# Design review: an antibody Fv against a Priestia GK1464-like domain-containing protein

Target sequence, possibly one domain of the protein: MEYVKRETAISELTHHMDDILNKYNLQGVSVYEEEGEGNHYYLGYTVKKDDHVFMLNRPYIKDKDGKLAVEKQEWTVQGNEGETNGYTSLEDAFQKIDEIIH

Starting Fv: VH: QVQLVQSGAEVKKPGASVKVSCKASGYIFTDYSLNWMRQAPGQGLEWMGWIYIDSGIETYADKFQGRVTFTLDTSISTAYMELSRLRSDDTAVYYCARSYSVFNPASRLDIWGQGTLVTVSS VL: DVVMTQSPLSLPVTLGQPASISCRSSQSLLNGGRIDRFHWYLQKPGQSPQLLIYEIKKRASGVPDRFSGSGSGTDFTLKISRVEAEDVGVYYCMQSFGFVYTFGQGTKLEIK

A model of the two together, with the target as the first chain:
């Protein structure tokens, strides 16, 4: 695992936001951040598409200095109708979002 | 130190609109989200929606969809809630509140504004 | 939407006696190792609501240790070990599990 500062992890997410916005035809994209119990942490995106809001995130683990590493390459999609997980790529997660909207 | 200060009380007629402001100080406004609630006289709290300050992404409770709009002026750290086509049962105290977690509107509401009484009378 | 149901809705209590407020959610709020998204707020007479207990059992800053929260899943409880005059007000539970937040109806605590 490669541990980075929180700010670095958020900067990596932010760096891809314009590409994600355009590729998936989003109305908006923002960082999503959630602390978990213990050392667990969750980072990703809040997105708005076709007037629906979703939160996509994957697990990180926090070390004693507060640095973060990706724990698993597995995205969770959270929406009004509940959550699903097990998406190994953003593309798979957005395909699920498109299914929910239709 | 960290506080939300809302605009003053308003009296409106049915069919009008009202715009309540919520000015933040003592923290980085764009790193958080804001929630709007209301409380009719003698009634409980009712959630109206939230807005991500950084991106402007918002969600409205179904009851208010189509009548409520959240807007921002980040240059003065101020959020606005506008409610249109007012009716007498919109008489309430309106509150803004900050979500505690950075970039997470689903966290606890740790700082509340003082409330704004909006009275809708015929 | 998740419906939050409080009981009792009115709670007269003698000074110095314990009080207990129940809140039930219409669906489980278990969050799979994530932060618990259930909170208690107190609205004292003439004031804005204030955060009292967050994440089921954590006391907000300045909240005395006579307040405690417990529960899991669908059933949650707020306890006051010894009611004082300053505890008068309306207590609300709130879930923040989904994107649509909901409050309980409120429990009005009064000194009898």
């Amino acid at each position: 695992m490669e541990y980075v500062k929180r700010e670095t992890a958020i900067s990596e997410l932010t760096h891809h936001m314009d590409d994600i916005l355009n590729k998936y035809n989003l109305q908006g994209v923002s960082v999503y951040e959630e602390e978990g119990e213990g050392n667990h942490y969750y980072l990703g995106y809040t997105v708005k598409k076709d007037d629906h809001v979703f939160m996509l995130n994957r697990p990180y683990i926090k070390d004693k200095d507060g640095k973060l590493a990706v724990e698993k390459q597995e995205w969770t999609v959270q929406g009004n109708e509940g959550e699903t997980n097990g998406y190994t790529s953003l593309e798979d997660a957005f395909q699920k979002i498109d299914e929910i909207i239709h | 130190q960290v506080q939300l200060v809302q605009s003053g009380a308003e009296v409106k007629k049915p069919g009008a609109s009202v715009k309540v402001s919520c000015k933040a100080s003592g923290y980085i406004f764009t790193d958080y989200s804001l929630n709007w609630m209301r409380q009719a006289p003698g009634q409980g709290l009712e959630w109206m929606g939230w807005i991500y300050i950084d991106s402007g992404i918002e969600t409205y409770a179904d009851k208010f969809q189509g009548r409520v709009t959240f807007t921002l002026d980040t240059s003065i750290s101020t959020a606005y809630m506008e409610l249109s086509r007012l009716r007498s049962d919109d008489t309430a105290v309106y509150y803004c509140a900050r979500s505690y977690s950075v970039f997470n509107p689903a966290s606890r509401l740790d700082i509340w504004g003082q409330g704004t009484l909006v009275t809708v009378s015929s | 939407d998740v419906v939050m149901t409080q009981s009792p809705l009115s709670l007269p209590v003698t000074l110095g006696q314990p009080a207990s407020i129940s809140c039930r959610s219409s669906q489980s709020l278990l969050n799979g190792g994530r932060i618990d998204r259930f909170h208690w707020y107190l609205q004292k007479p003439g004031q804005s609501p204030q955060l009292l207990i967050y994440e089921i059992k954590k006391r907000a800053s300045g909240v005395p240790d006579r307040f405690s929260g417990s529960g899991s899943g669908t059933d949650f409880t707020l306890k006051i070990s010894r009611v004082e005059a300053e505890d008068v007000g309306v207590y609300y539970c709130m879930q923040s599990f989904g994107f649509v937040y909901t409050f309980g109806q409120g429990t009005k605590l009064e000194i009898k």

The site lies mostly on the target's β-strands. It includes an acidic stretch from Glu33 to Glu37, a nonpolar patch at Val53 and Met55, and the basic Lys48. The Fv meets it with CDR-H2, H3, L1 and L3.

Binder residues carry H: or L: for the heavy or light chain, target residues have no prefix, and numbering is sequential along each chain. All structures and binding changes come from computational prediction, with nothing measured at the bench.

## The heavy-chain loops and their neighbors

Round 1 changes H:valine 102 to proline, where the valine grazes Arg6 and Glu33. Predicted binding is unchanged, and the starting design remains the current lead. Proline only brushes Glu33, suggesting a peripheral position.

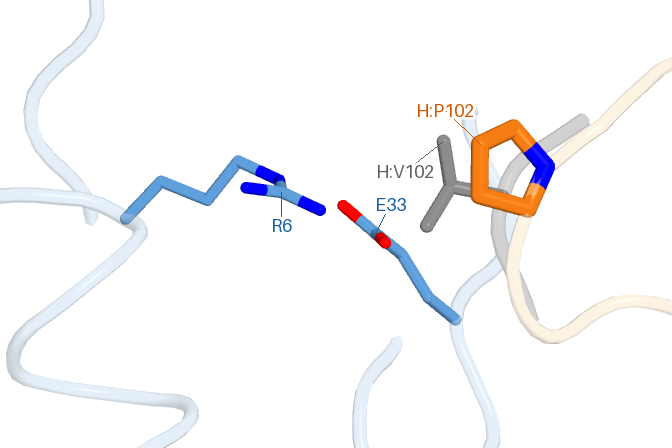
H:valine 102 to proline near Arg6 and Glu33, with the old side chain gray, the new one orange and target residues blue. In every panel, a dashed line is a polar contact in that particular model; only those that persist from model to model count as bonds in the text.

Round 2 combines H:aspartate 54 to glutamate, H:asparagine 104 to glutamine, L:glycine 32 to leucine and L:arginine 37 to asparagine. H:Asp54 skims Ser30 and L:Gly32 skims Tyr42. H:Asn104 rests on Tyr32 and hydrogen-bonds to the Glu33 backbone, while L:Arg37 hydrogen-bonds to Tyr32 and forms a salt bridge with Glu34.

The variant is far less likely to bind, by the model. H:Gln104 lies against Glu34, and the other new residues make no lasting contact. Losing the polar network around Tyr32 and Glu34 is a plausible cause, though no substitution is isolated.

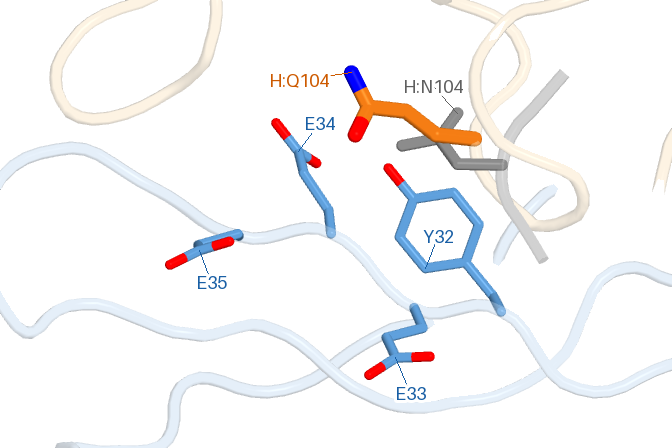
H:asparagine 104 to glutamine, with Tyr32, Glu33, Glu34 and Glu35.

Round 3 takes H:tyrosine 52 to isoleucine. The tyrosine sits against Ser30 and hydrogen-bonds to the Val31 backbone. Predicted binding is improved, and this becomes the current lead. Isoleucine gives up that bond and leans on Thr46, so a compact, branched nonpolar group may fit this surface better than a long aromatic one.

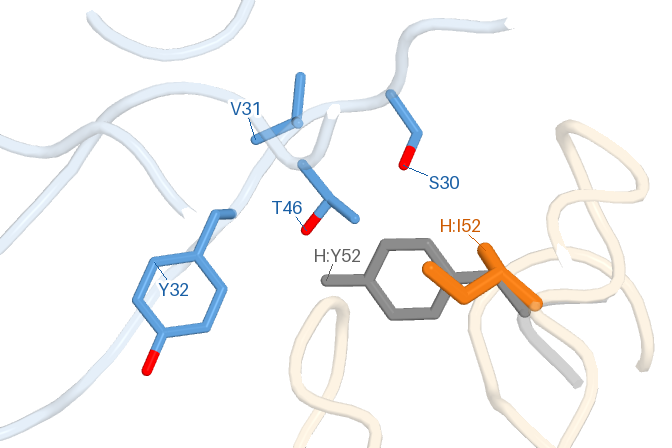
H:tyrosine 52 to isoleucine, with Ser30, Val31 and Thr46.

Round 4 brings H:glutamate 58 to aspartate, H:valine 102 to proline, H:phenylalanine 103 to arginine and L:phenylalanine 99 to leucine. H:Glu58 pairs with Lys48, and H:Val102 grazes Arg6 and Glu33. H:Phe103 covers Ile10 and Val31 through Glu33, while L:Phe99 meets Tyr32, Met55 and Gln78.

Predicted affinity holds level, so the set is not kept. H:Asp58 retains the Lys48 salt bridge, and L:Leu99 contacts Val53, Met55 and Gly79. H:Arg103 gains a salt bridge to Glu33 but approaches the like-charged Arg6, so gains and costs may cancel.

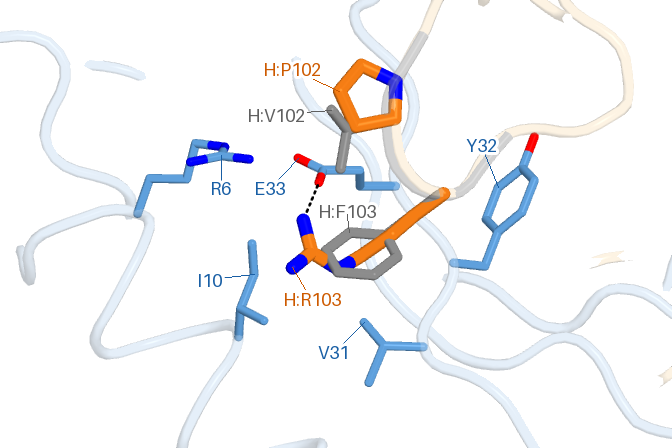
H:phenylalanine 103 to arginine and H:valine 102 to proline, with Arg6, Ile10 and Glu33.

## CDR-L1, the acidic stretch and the heavy-chain contacts

Round 5 changes L:asparagine 31, in faint contact with Glu34, to arginine. The calculation shows no preference, and the current lead stays. Arginine forms salt bridges with Glu34 and Glu83, but L:Gly33 loses its backbone hydrogen bond to Glu37, which may offset them.

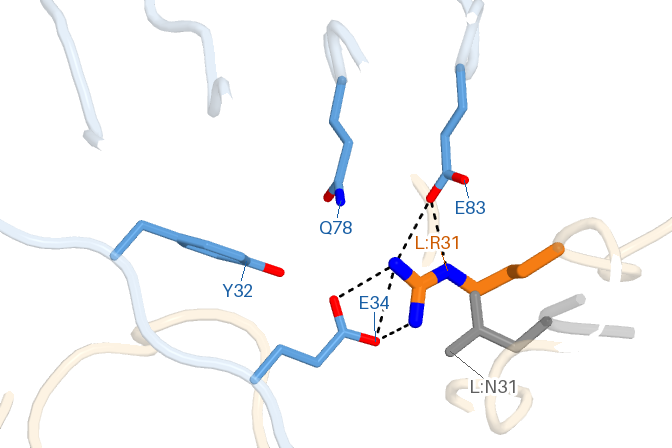
L:asparagine 31 to arginine, with Glu34 and Glu83.

Round 6 tries H:tryptophan 50 to tyrosine, H:valine 102 to lysine, H:asparagine 104 to histidine and L:glycine 33 to arginine. H:Trp50 covers Val53 and Met55, H:Val102 skims Arg6 and Glu33, H:Asn104 engages Tyr32 and Glu33, and L:Gly33 bonds to the Glu37 backbone.

Predicted binding is sharply reduced. H:Tyr50 scarcely reaches Val53, H:Lys102 finds no stable partner, H:His104 turns to Glu34, and L:Arg33 settles on Tyr42 and Thr76. Thinner coverage of the nonpolar patch and loss of the asparagine's contacts may both contribute.

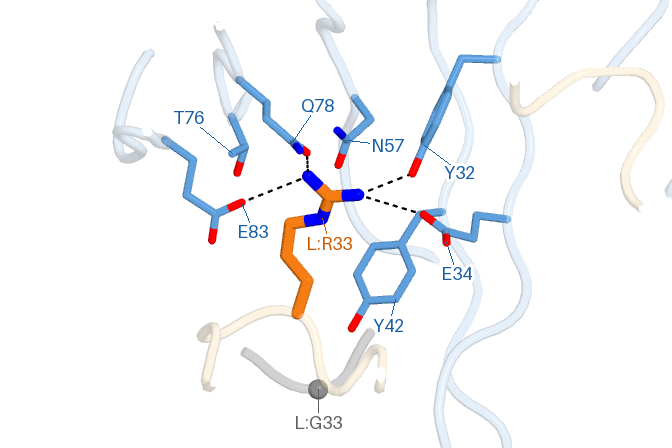
L:glycine 33 to arginine, with the old binder overlaid on the new pose, near Tyr42 and Thr76.

Round 7 changes H:aspartate 54, which has no consistent contact in the current lead, to serine. Predicted binding stays about the same. Serine just reaches Ser30, probably too lightly to matter, and is not adopted.

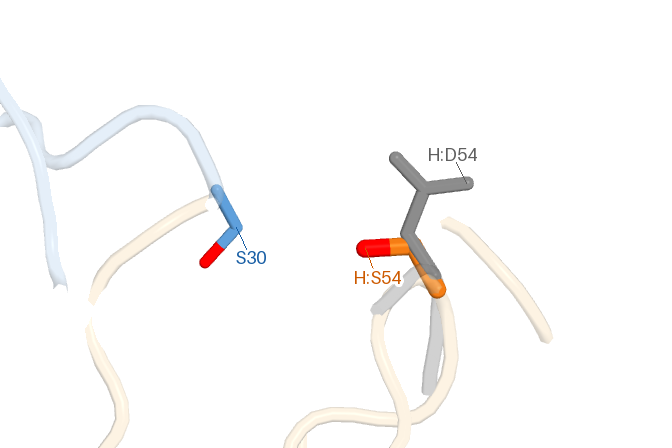
H:aspartate 54 to serine beside Ser30.

Round 8 groups H:serine 55 to tryptophan, H:glutamate 58 to tryptophan, L:arginine 34 to methionine and L:isoleucine 35 to glutamine. H:Ser55 brushes Val29 and Ser30, H:Glu58 pairs with Lys48, and L:Ile35 lies over Glu35 and Gly36. L:Arg34 pairs with Glu34, rests on Tyr42 and hydrogen-bonds to Asn57.

The set is strongly disfavored by the calculation. H:Trp55 reaches Met17, L:Met34 reaches Met55, and L:Gln35 makes a backbone hydrogen bond with Glu34. However, the salt bridges from H:58 and L:34 vanish, and the added contacts apparently cannot replace them.

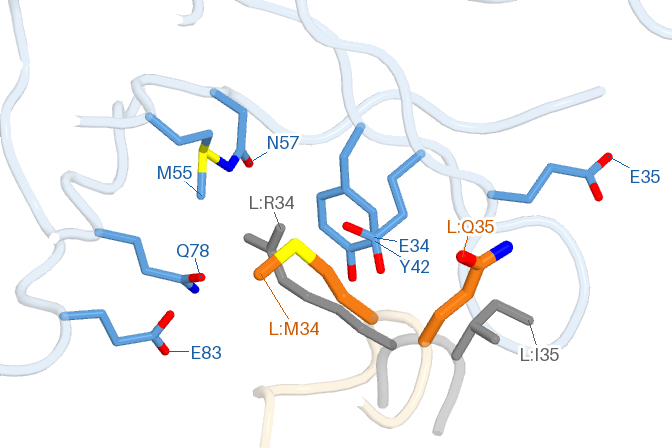
L:arginine 34 to methionine and L:isoleucine 35 to glutamine, with Glu34, Glu35, Tyr42 and Met55.

Round 9 joins H:glutamate 58 to aspartate, H:phenylalanine 103 to arginine, L:asparagine 31 to arginine and L:isoleucine 35 to lysine. Beforehand, H:Glu58 pairs with Lys48, H:Phe103 covers Ile10 and Val31 through Glu33, L:Asn31 grazes Glu34, and L:Ile35 touches Glu35 and Gly36.

Predicted affinity is higher, and all four substitutions enter the current lead. H:Asp58 still holds Lys48. Salt bridges link H:Arg103 to Glu33 and L:Arg31 to Glu34 and Glu83, while L:Lys35 lies against Glu37. Added positive charge plausibly complements this acidic surface. Only the lysine is untried in earlier rounds, but it is not tested alone, so the credit belongs to the combination.

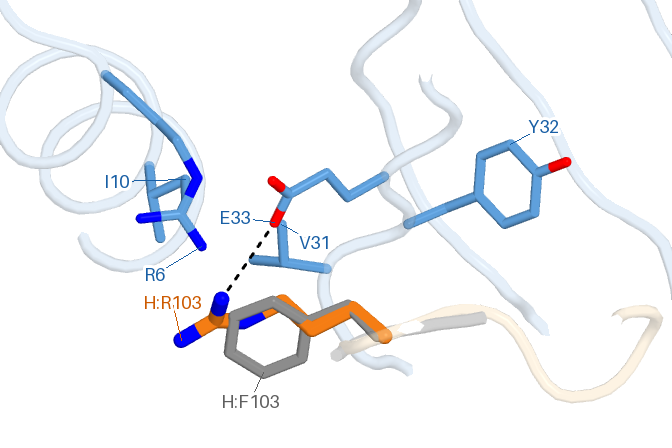
H:phenylalanine 103 to arginine, with Arg6, Ile10, Val31 and Glu33.

## CDR-H3, CDR-L3 and the surrounding loops

Round 10 retests H:valine 102 to proline, with the valine still skimming Arg6 and Glu33. Predicted binding does not move, and valine stays. Proline again only grazes Glu33, consistent with a minor role here.

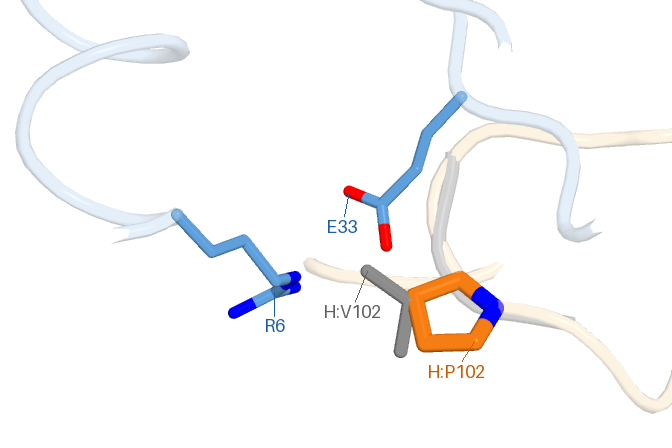
H:valine 102 to proline, with Arg6 and Glu33.

Round 11 takes L:phenylalanine 99 to leucine. The ring now spans Val53, Phe54, Met55, Gln78 and Gly79, and the backbone bonds to Asn80. The variant is about as likely to bind, by the model, and is set aside. Leucine keeps all but Phe54 and Gln78, which seems to be enough.

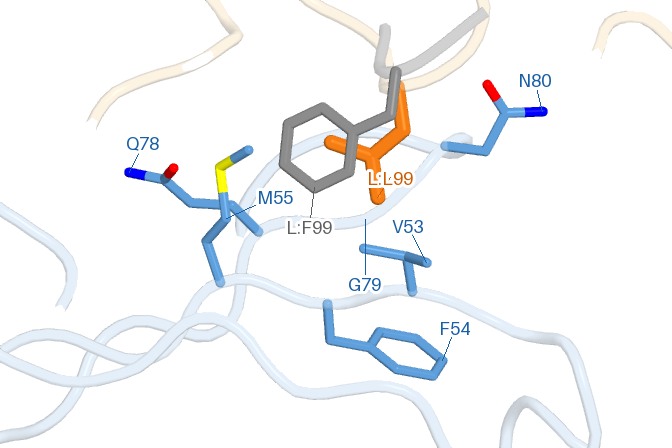
L:phenylalanine 99 to leucine, with Val53, Phe54, Met55 and Gln78.

Round 12 combines H:aspartate 54 to isoleucine, H:aspartate 58 to serine, H:arginine 103 to lysine and L:arginine 34 to glycine. H:Asp54 brushes Ser30, and the others form salt bridges with Lys48, Glu33 and Glu34, respectively.

Predicted affinity is lower. Those salt bridges all disappear, even though H:Lys103 remains positive, and L:Gly34 loses the hydrogen bonds to Asn57 and Thr76. Weaker charge pairing is the likely shared cause.

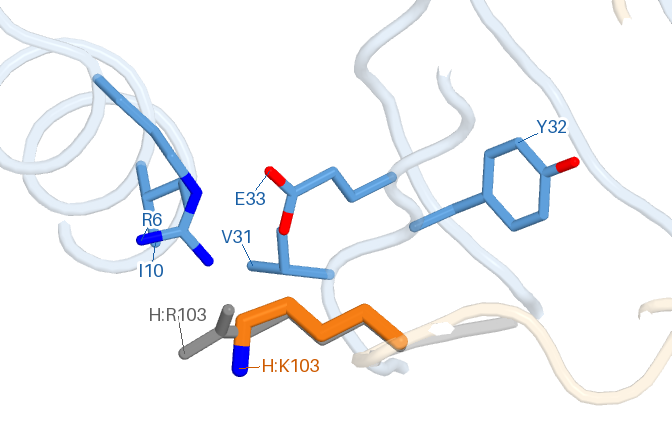
H:arginine 103 to lysine, with Ile10, Tyr32 and Glu33.

Round 13 changes L:valine 100, whose backbone hydrogen-bonds to Asn80, to lysine. The calculation is indifferent, so valine remains. Lysine preserves the bond, as expected for a contact that does not use the side chain.

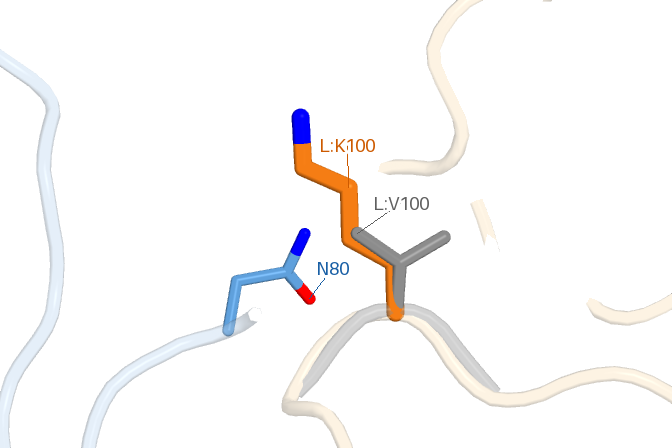
L:valine 100 to lysine beside Asn80.

Round 14 revisits H:aspartate 54 to serine, with the aspartate lightly touching Ser30. Predicted binding is unchanged, as is the current lead. Serine makes the same faint contact, and a new salt bridge between L:Lys58 and Glu37 brings no evident benefit.

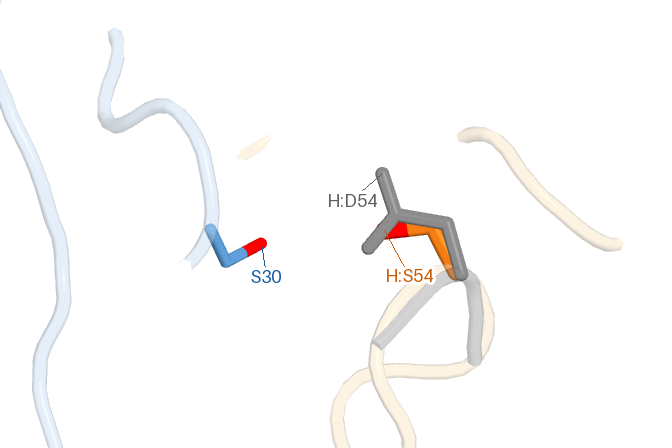
H:aspartate 54 to serine, with Ser30.

Round 15 takes H:alanine 106, which has no regular partner, to leucine. Predicted affinity is similar, and alanine is retained. Leucine reaches Met55, and H:Asn104 gains hydrogen bonds to Tyr32 and the Glu33 backbone. The contacts do not explain the flat result.

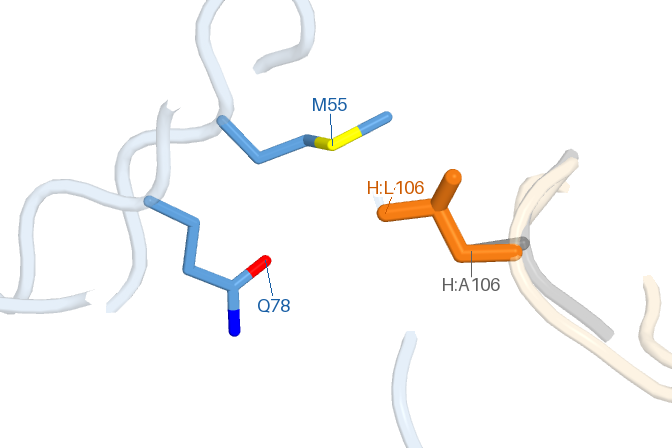
H:alanine 106 to leucine, with Met55 and Gln78.

Round 16 changes L:phenylalanine 97, which rests on Gly82, to serine. It is neither favored nor disfavored by the calculation, and is not carried forward. Serine loses the contact, suggesting that the ring contributes little.

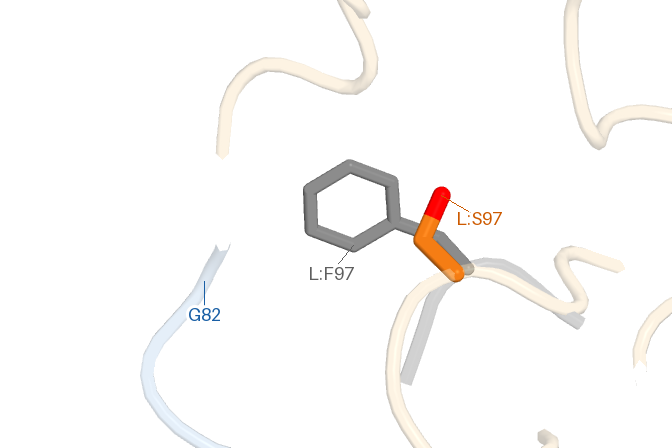
L:phenylalanine 97 to serine beside Gly82.

Round 17 tries H:isoleucine 57 to asparagine, H:threonine 59 to leucine, H:proline 105 to glycine and L:phenylalanine 99 to methionine. H:Ile57 nestles among Gly28, Val29, Thr46 and Lys48, and H:Thr59 grazes Val53. H:Pro105 sits on Met55, and L:Phe99 spans the nonpolar patch.

Predicted binding is reduced. H:Asn57 trades most of its packing for hydrogen bonds to Ser30 and the Thr46 backbone, and H:Gly105 leaves Met55. H:Leu59 meets Val53, while L:Met99 keeps most of the ring's partners. Lost nonpolar contact and a more flexible CDR-H3 are possible reasons.

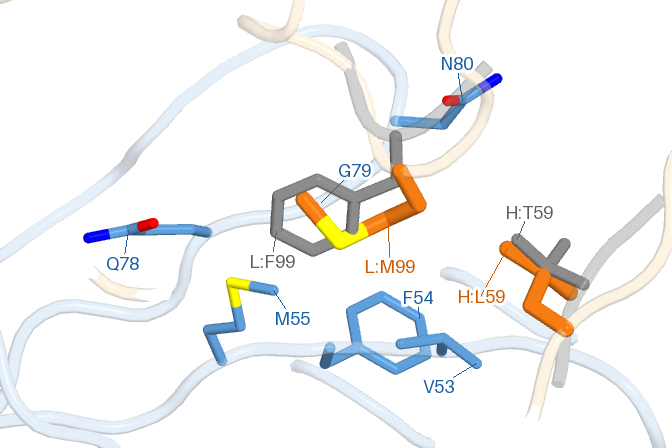
L:phenylalanine 99 to methionine and H:threonine 59 to leucine, with Val53, Met55 and Gln78.

## The whole interface

The best design is the round 9 lead, which is far more likely to bind than the start, by the model. It carries H:Ile52, H:Asp58, H:Arg103, L:Arg31 and L:Lys35, and its interface is predicted with confidence.

Its sequence: VH: QVQLVQSGAEVKKPGASVKVSCKASGYIFTDYSLNWMRQAPGQGLEWMGWIIIDSGIDTYADKFQGRVTFTLDTSISTAYMELSRLRSDDTAVYYCARSYSVRNPASRLDIWGQGTLVTVSS VL: DVVMTQSPLSLPVTLGQPASISCRSSQSLLRGGRKDRFHWYLQKPGQSPQLLIYEIKKRASGVPDRFSGSGSGTDFTLKISRVEAEDVGVYYCMQSFGFVYTFGQGTKLEIK

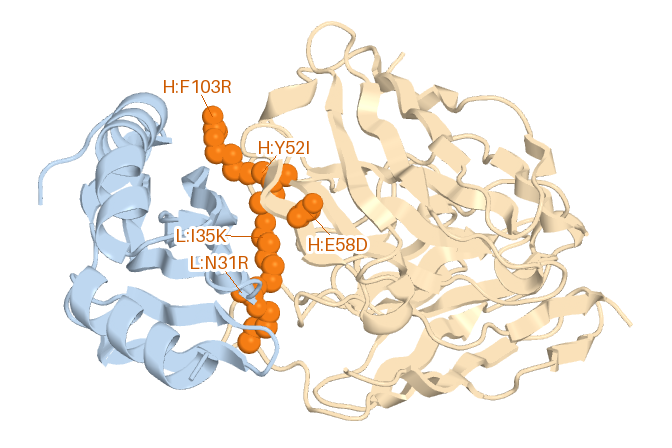
The whole complex, with the target pale blue, the binder pale orange and side chains that differ from the start as orange spheres.

The predictions favor positive side chains facing the acidic stretch: L:Arg34 and L:Arg37 on Glu34, reinforced by L:Arg31, L:Lys35 and H:Arg103 in combination. Opposite Lys48, they favor an acid at H:58. Extra salt bridges are no guarantee, since L:Arg31 alone makes no predicted difference.

For packing, they favor isoleucine at H:52, the only gain traced to a single substitution. They also support keeping H:Trp50, H:Ile57 and H:Pro105, with phenylalanine or leucine at L:99. Positions H:54, H:102, H:106, L:97 and L:100 tolerate the single substitutions tried, without benefit.

The calculations argue against removing the charged partners of Glu34 and Lys48, enlarging H:Asn104, or trimming the packing from H:50, H:57 and H:105. Each of these warnings rests on grouped substitutions, so the share owed to any one position remains uncertain.